Scientist: This site on NimR, a helix-turn-helix transcriptional regulator, mixes greasy leucines and a methionine with charged glutamates and arginines. How can a small helical binder cover one kind while satisfying the other?

Target: MKGQNWRFSAGHDHLPQKAANPYKEFADDEPPLVVRAFEYASGARQQPHSHQRIQLMYSPRGLMRVSTETGAWTLAPMRALWIPPGITHEVRMVGEISMRSVYIDPHAVPWHWEDCCVLTVTPLMRELILMLFERSAANDTPRTLASDLLVQLLARATPQAHNLPMPMDRRLRRVCDAVLQDPANNDTLEEWGEHIGASSRTLARRMKEETGVTFHQWRLQVRVDEAVCRLAQGVPINQIAQDLGYRSASAFIYMFRSLLGSTPVQYLDKILSPAADAGPA

Starting binder: MRKRAERLYKAVQQYQEEFQEELQQARRAAKNGGGGEKKKKEIDQYPPELKEMSWLKEELEEIMEE

Structure prediction before any mutation:
Amino acid sequence: MKGQNWRFSAGHDHLPQKAANPYKEFADDEPPLVVRAFEYASGARQQPHSHQRIQLMYSPRGLMRVSTETGAWTLAPMRALWIPPGITHEVRMVGEISMRSVYIDPHAVPWHWEDCCVLTVTPLMRELILMLFERSAANDTPRTLASDLLVQLLARATPQAHNLPMPMDRRLRRVCDAVLQDPANNDTLEEWGEHIGASSRTLARRMKEETGVTFHQWRLQVRVDEAVCRLAQGVPINQIAQDLGYRSASAFIYMFRSLLGSTPVQYLDKILSPAADAGPA
Amino acid sequence: MRKRAERLYKAVQQYQEEFQEELQQARRAAKNGGGGEKKKKEIDQYPPELKEMSWLKEELEEIMEE
């Protein structure tokens, strides 16, 4: 198993000098919070890139799969990803995406989160973000107050550790990359150990130490994340089960329910519930 | 836009009501539980009300009157 197809590094298929303005630059006189809106079709990608502002990445519809060197996230509506300055990230769109990002001057926030984290977008935060899009003038009092309030709410938010952590150990990284390439793979750590020249006990210990979860738990998270994306694309449940290596739809549904607390149908209904307005009025 | 201002105003108002309800419940629990110095410290650690909310509501009221 070779991980040559993995997309956790900058530079694959995306070079700043070849892409139309993929690098986001911010002038010194930009407001502390700058908003950018993008519309993407399903299957679209943002190539690997970084920038010096914090990004709060949010979409009221669809799913965004975000990858960095240290982890991956599948962002459902009403969730946002906080991306610290300088972190290289790549985004894959599942379903139609109305990306609404807030780019925050690092000097405008008095706290620091060193890694990417997930925040829940509350109804108040959502309306504040949308107000920023509708009122773009730098000297606008309602905009300034909305920006200030949003920062105060973010300072009080509790970050959630819903991510797919990636190990740093070179051998484990090869195993995890292979599973990401083929989520249906059922090889055990013993079988992987034979292929890569390491004992299963060593692989299991390092996996737990570096990611906080067992390899089995990690692989299930990969599968459930892939399943959520395929559900959003309308793939039938029995096809999803087969594609992810389950012998039956029942086995898949059991796994899905045990990880997410609901059946695939119930989960899909939840993420398709009416979000507030998808874009600026 | 007036519609956005109305939605944001309601969202601020609902946040304030929920915060006050949570604070009030915490105060009642401390009183009923025989509150010691420890329970007073928990209540004192509640975040202060955000004054930005009141200022923003004033601006939104002006927009909604237009």

Colleague: Every structure and binding outcome here is computed, and none is measured. The binder has 66 residues, so higher numbers belong to the target. Its first helix lies along L124, E127 and M131, and its second along P142, L145 and L149. The best design so far is the parent sequence for each candidate.

Scientist: Take A11P, P47I, L50Y and L56K. A11 touches L124 and E127, P47 meets R156, L50 meets L149, Q152 and R156, and L56 rests on L145. Is this candidate predicted to bind more strongly?

Colleague: No, it appears far weaker, with no reliable placement on the target. Putting a charged lysine against L145 may be costly, but the four swaps can't be separated.

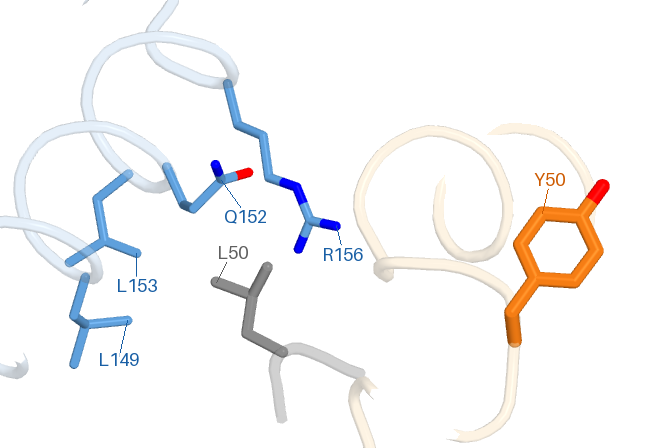
L50Y overlaid near target L149, Q152 and R156, with the old side chain gray, the new one orange and target residues blue. Throughout, dashed lines are the polar contacts of just the one model drawn; some don't hold up in repeat predictions, and the text doesn't count them.

Scientist: What about M1L with R4H? M1 touches E134, while R4 forms salt bridges with E127 and E134. Is predicted binding lower or higher?

Colleague: Lower. L1 has no lasting contact. H4 hydrogen-bonds to both glutamates, but the salt bridges are gone, so a short, mostly neutral histidine probably suits this acidic patch less than arginine.

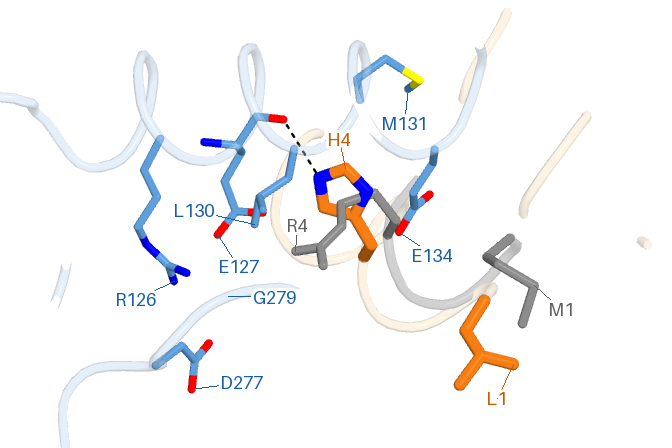
R4H and M1L near target E127, L130, M131 and E134.

Scientist: Rate A11V with E52F. A11 sits against L124 and E127, and E52 against L149.

Colleague: Very harmful, most likely. No dependable binding arrangement emerges. Both swaps add bulk at the interface, so either could crowd it.

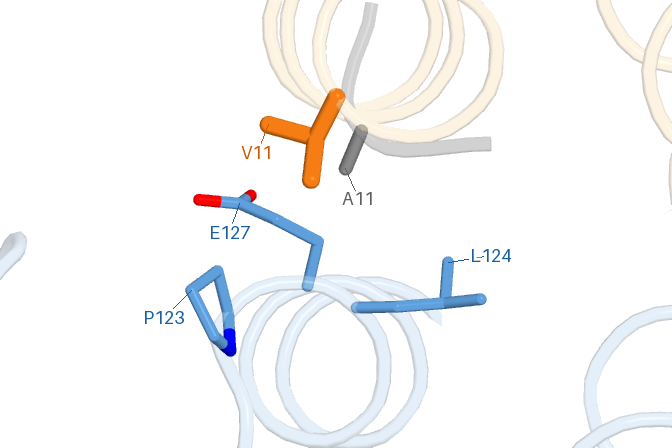
A11V overlaid near target P123, L124 and E127.

Scientist: Would K41A with E52L be expected to beat the parent sequence? K41 has no regular partner, and E52 lies on L149.

Colleague: Most likely, yes, and it becomes the parent sequence. L52 packs against D148 and L149. Nearby, E49 gains a salt bridge to R156 and P48 meets Q152, while P47 and L50 lose contacts. Leucine plausibly suits L149 better than a carboxylate does, though A41, still without a partner, could contribute indirectly.

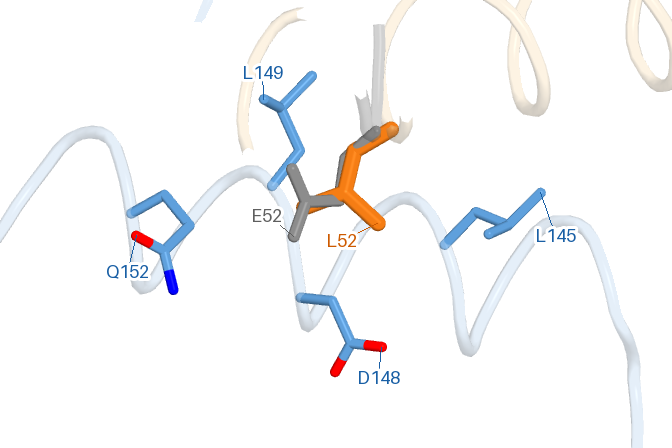
E52L near target L145, D148, L149 and Q152.

Scientist: A5 only grazes M131, while L8 nestles among E127, L128 and M131. What's the predicted effect of A5E with L8M?

Colleague: Negative. E5 gains a salt bridge to R135 and M8 keeps the same neighbors, but M1 leaves R135, and E59 and I63 leave P142. An exposed salt bridge may not repay that lost packing.

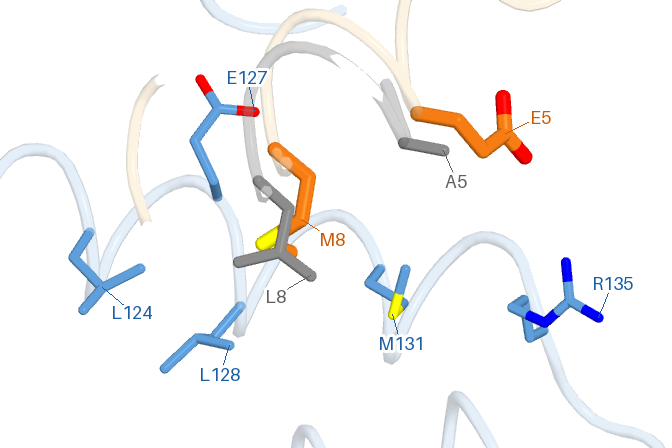
L8M and A5E near target E127, L128, M131 and R135.

Scientist: Rank L8F with L52F against the parent sequence. L8 touches E127, L128 and M131, and L52 touches D148 and L149.

Colleague: The parent sequence is predicted to bind far more strongly, and the candidate has no convincing docked position. The rings may be too large for these spots. Both candidates with F52 fare badly, though neither isolates it.

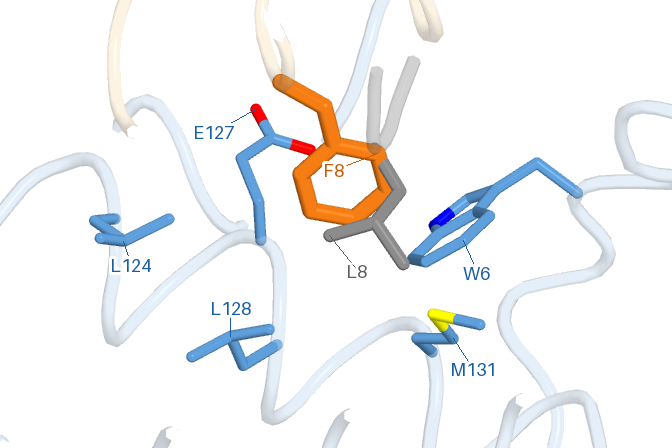
L8F near target L124, E127, L128 and M131.

Scientist: Consider Y15L, E49V, E59D and L60D. Y15 touches L124 and L153, E49 pairs with R156, E59 meets T141 and P142, and L60 brushes M131. Is stronger binding predicted?

Colleague: No, it appears much weaker, and its placement is uncertain. Losing the tyrosine ring or putting a charge near M131 could matter, but no single swap can be blamed.

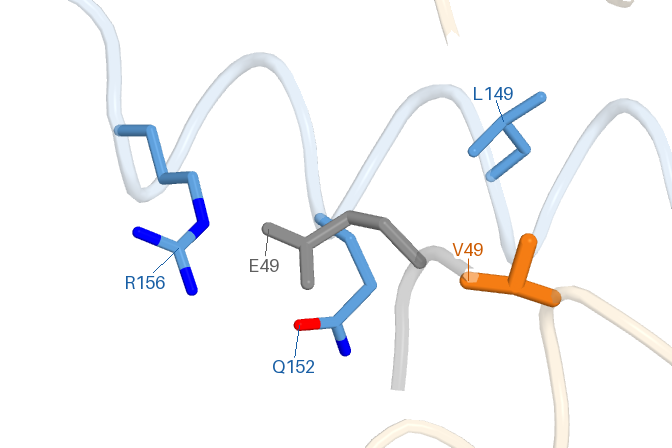
E49V overlaid near target L149, Q152 and R156.

Scientist: A5 skims M131, and P48 touches Q152. Is modelled binding lower or higher after A5I with P48Q?

Colleague: Much lower. Neither new side chain holds a contact, and packing is lost between M1 and R135, A11 and E127, and E49 and R156. Proline may help shape its part of the second helix, but the contacts don't explain so large a drop.

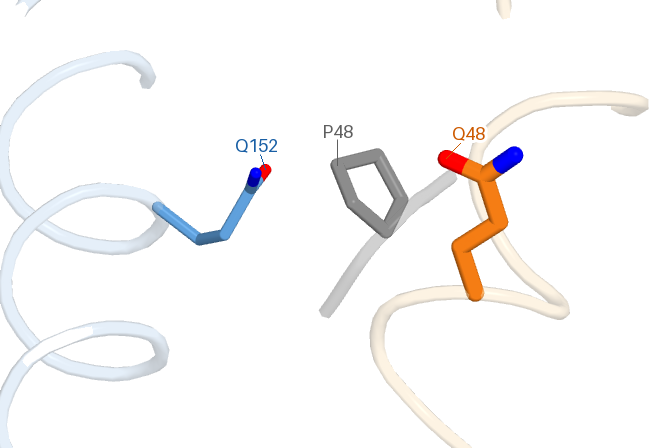
P48Q near target Q152.

Scientist: Rate A11P with E59D. A11 lies against L124 and E127, and E59 against T141 and P142.

Colleague: Neutral, most likely, so the parent sequence stays. P11 keeps L124, while the shorter D59 only skims T141, P142 and L145. Proline usually strains a helix, yet seems tolerated here. That suggests neither swap alone explains the earlier large drops.

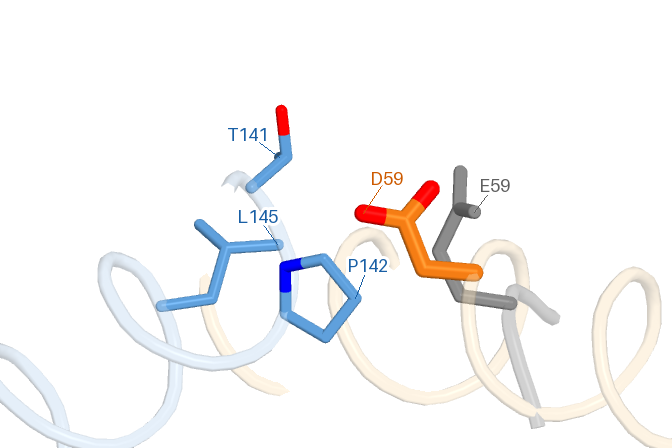
E59D near target T141, P142 and L145.

Scientist: M1 touches E134 and R135, and L56 covers L145. Would M1N with L56S be expected to beat the parent sequence?

Colleague: Probably not; it would fall far short, with no trustworthy pose. Serine here, like lysine earlier, takes a greasy partner away from L145. That points to position 56, although both candidates carry other swaps.

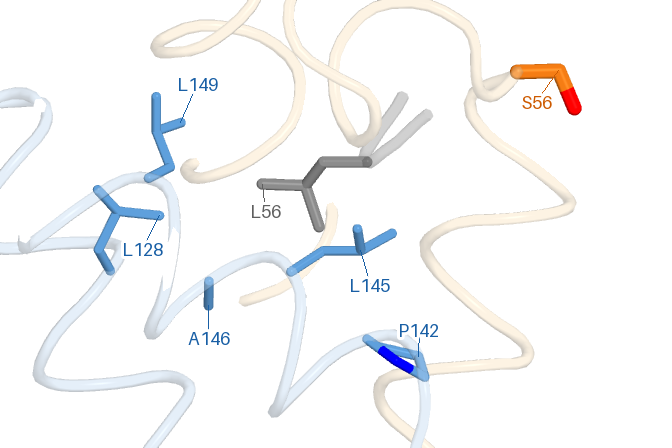
L56S overlaid near target L128, L145, A146 and L149.

Scientist: F19 leans on R156, and E49 pairs with that arginine while touching L149 and Q152. What's the predicted effect of F19M with E49K?

Colleague: Strongly negative, and the complex is poorly defined. Lysine would bring a positive charge beside R156, which could repel it. Losing the phenylalanine ring may also hurt.

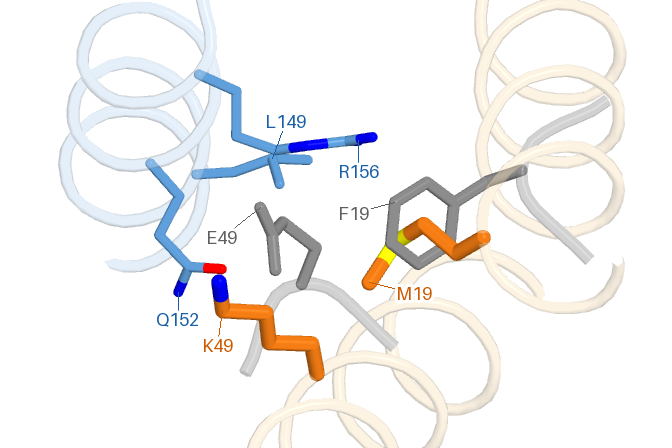
E49K and F19M near target L149, Q152 and R156.

Scientist: Rank M1S with E49M against the parent sequence. M1 meets E134 and R135, and E49 meets L149, Q152 and R156.

Colleague: The candidate is predicted to be stronger and becomes the parent sequence. S1 hydrogen-bonds through its backbone to E134, and M49 packs on L149 and Q152, though P48 leaves Q152. Either swap could supply the gain, and the salt bridge to R156 appears dispensable.

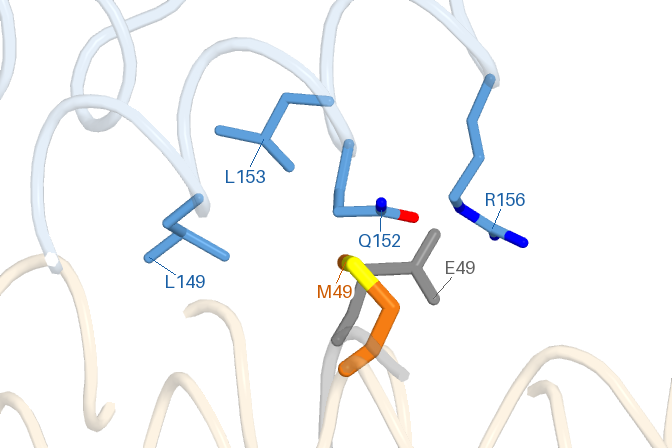
E49M near target L149, Q152, L153 and R156.

Scientist: Y46 makes glancing contact with R156, as L60 does with M131. Is Y46H with L60F predicted to bind more strongly?

Colleague: No, it appears far weaker. The binder shifts, with H46 meeting Q152 and F60 finding no stable partner. P48 and K51 gain contacts, but S1 loses its bond to E134, L8 leaves L128 and M49 leaves L149. Even peripheral residues may help set how the helices sit.

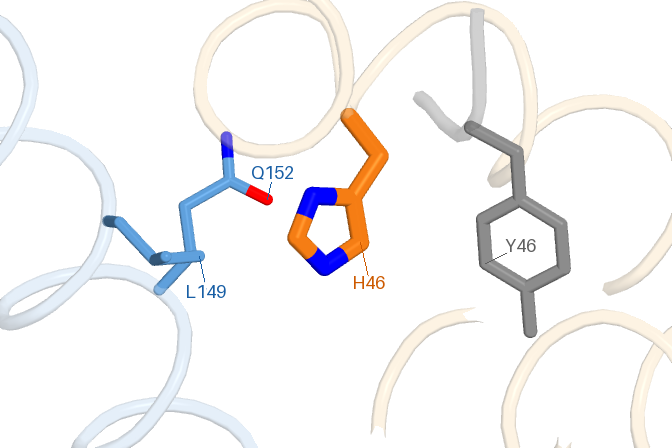
Y46H overlaid near target L149 and Q152.

Scientist: Take R2K, E18I, Q45W and M49S. Of these, only M49 has regular partners, L149 and Q152. Is predicted binding lower or higher?

Colleague: Higher, making this the parent sequence. W45 packs against Q152, L153 and R156 and hydrogen-bonds to the Q152 backbone. S49 bonds to Q152 and Y46 to R156, while Y15 moves from L153 to P123, and F19 from R156 to L153. K2 and I18 make no lasting contact. Tryptophan's broad ring and NH donor plausibly suit this mixed patch, with serine leaving it room, but no swap is isolated.

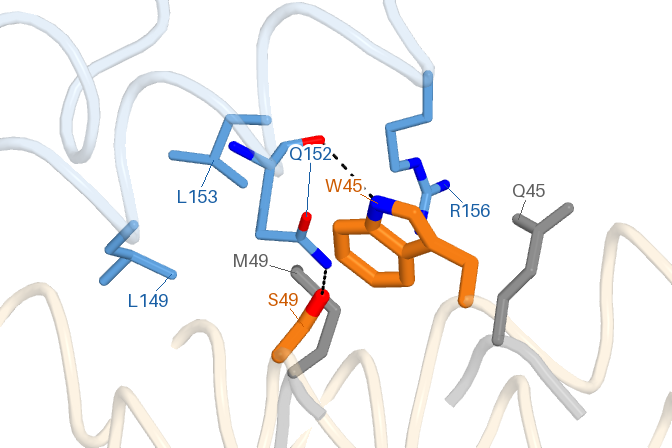
M49S and Q45W near target L149, Q152, L153 and R156.

Scientist: Neither E42 nor P47 now touches the target consistently. Rate E42L with P47A.

Colleague: Very harmful, most likely. The new residues also stay off the target. F19 regains R156, but W45 loses its hydrogen bond and its contact with L153, and E59 leaves P142. The swaps may alter the local helix shape that positions W45.

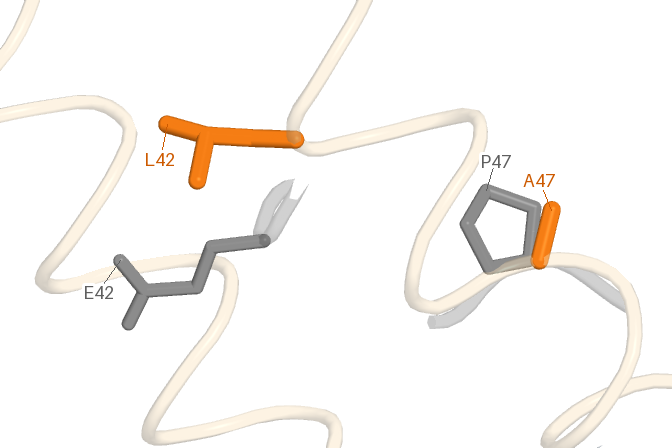
E42L and P47A overlaid, with no target residue close enough to draw.

Scientist: Which design comes out best overall?

Colleague: The one carrying M1S, R2K, E18I, K41A, Q45W, E49S and E52L. It is predicted to bind far better than the start, with a confidently modelled interface.

Final binder: SKKRAERLYKAVQQYQEIFQEELQQARRAAKNGGGGEKKKAEIDWYPPSLKLMSWLKEELEEIMEE

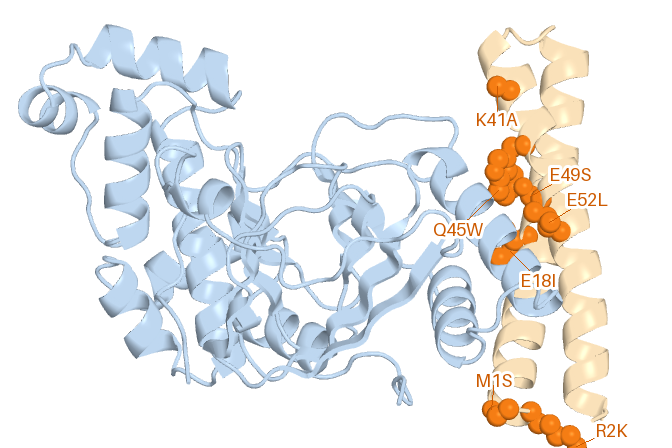
The final complex, with the target pale blue, the binder pale orange and changed side chains as orange spheres.

Scientist: So what does this target want from a binder?

Colleague: The predictions favor nonpolar side chains of modest size at binder positions 8, 11, 52, 53 and 56, covering L124, L128, M131, L145 and L149. They favor arginines at 4 and 7 near the acidic patch of E127 and E134, with serine at 1 bonding to E134. Aromatic Y15 and F19 cover L124 and L153, while W45, Y46, S49 and E22 supply packing, hydrogen bonds and a salt bridge around Q152 and R156.

They disfavor extra bulk at 8 or 52, polar residues at 56, a positive charge at 49, and replacing the prolines at 47 and 48. Each of those cautions is an inference, because the swaps always come in combination.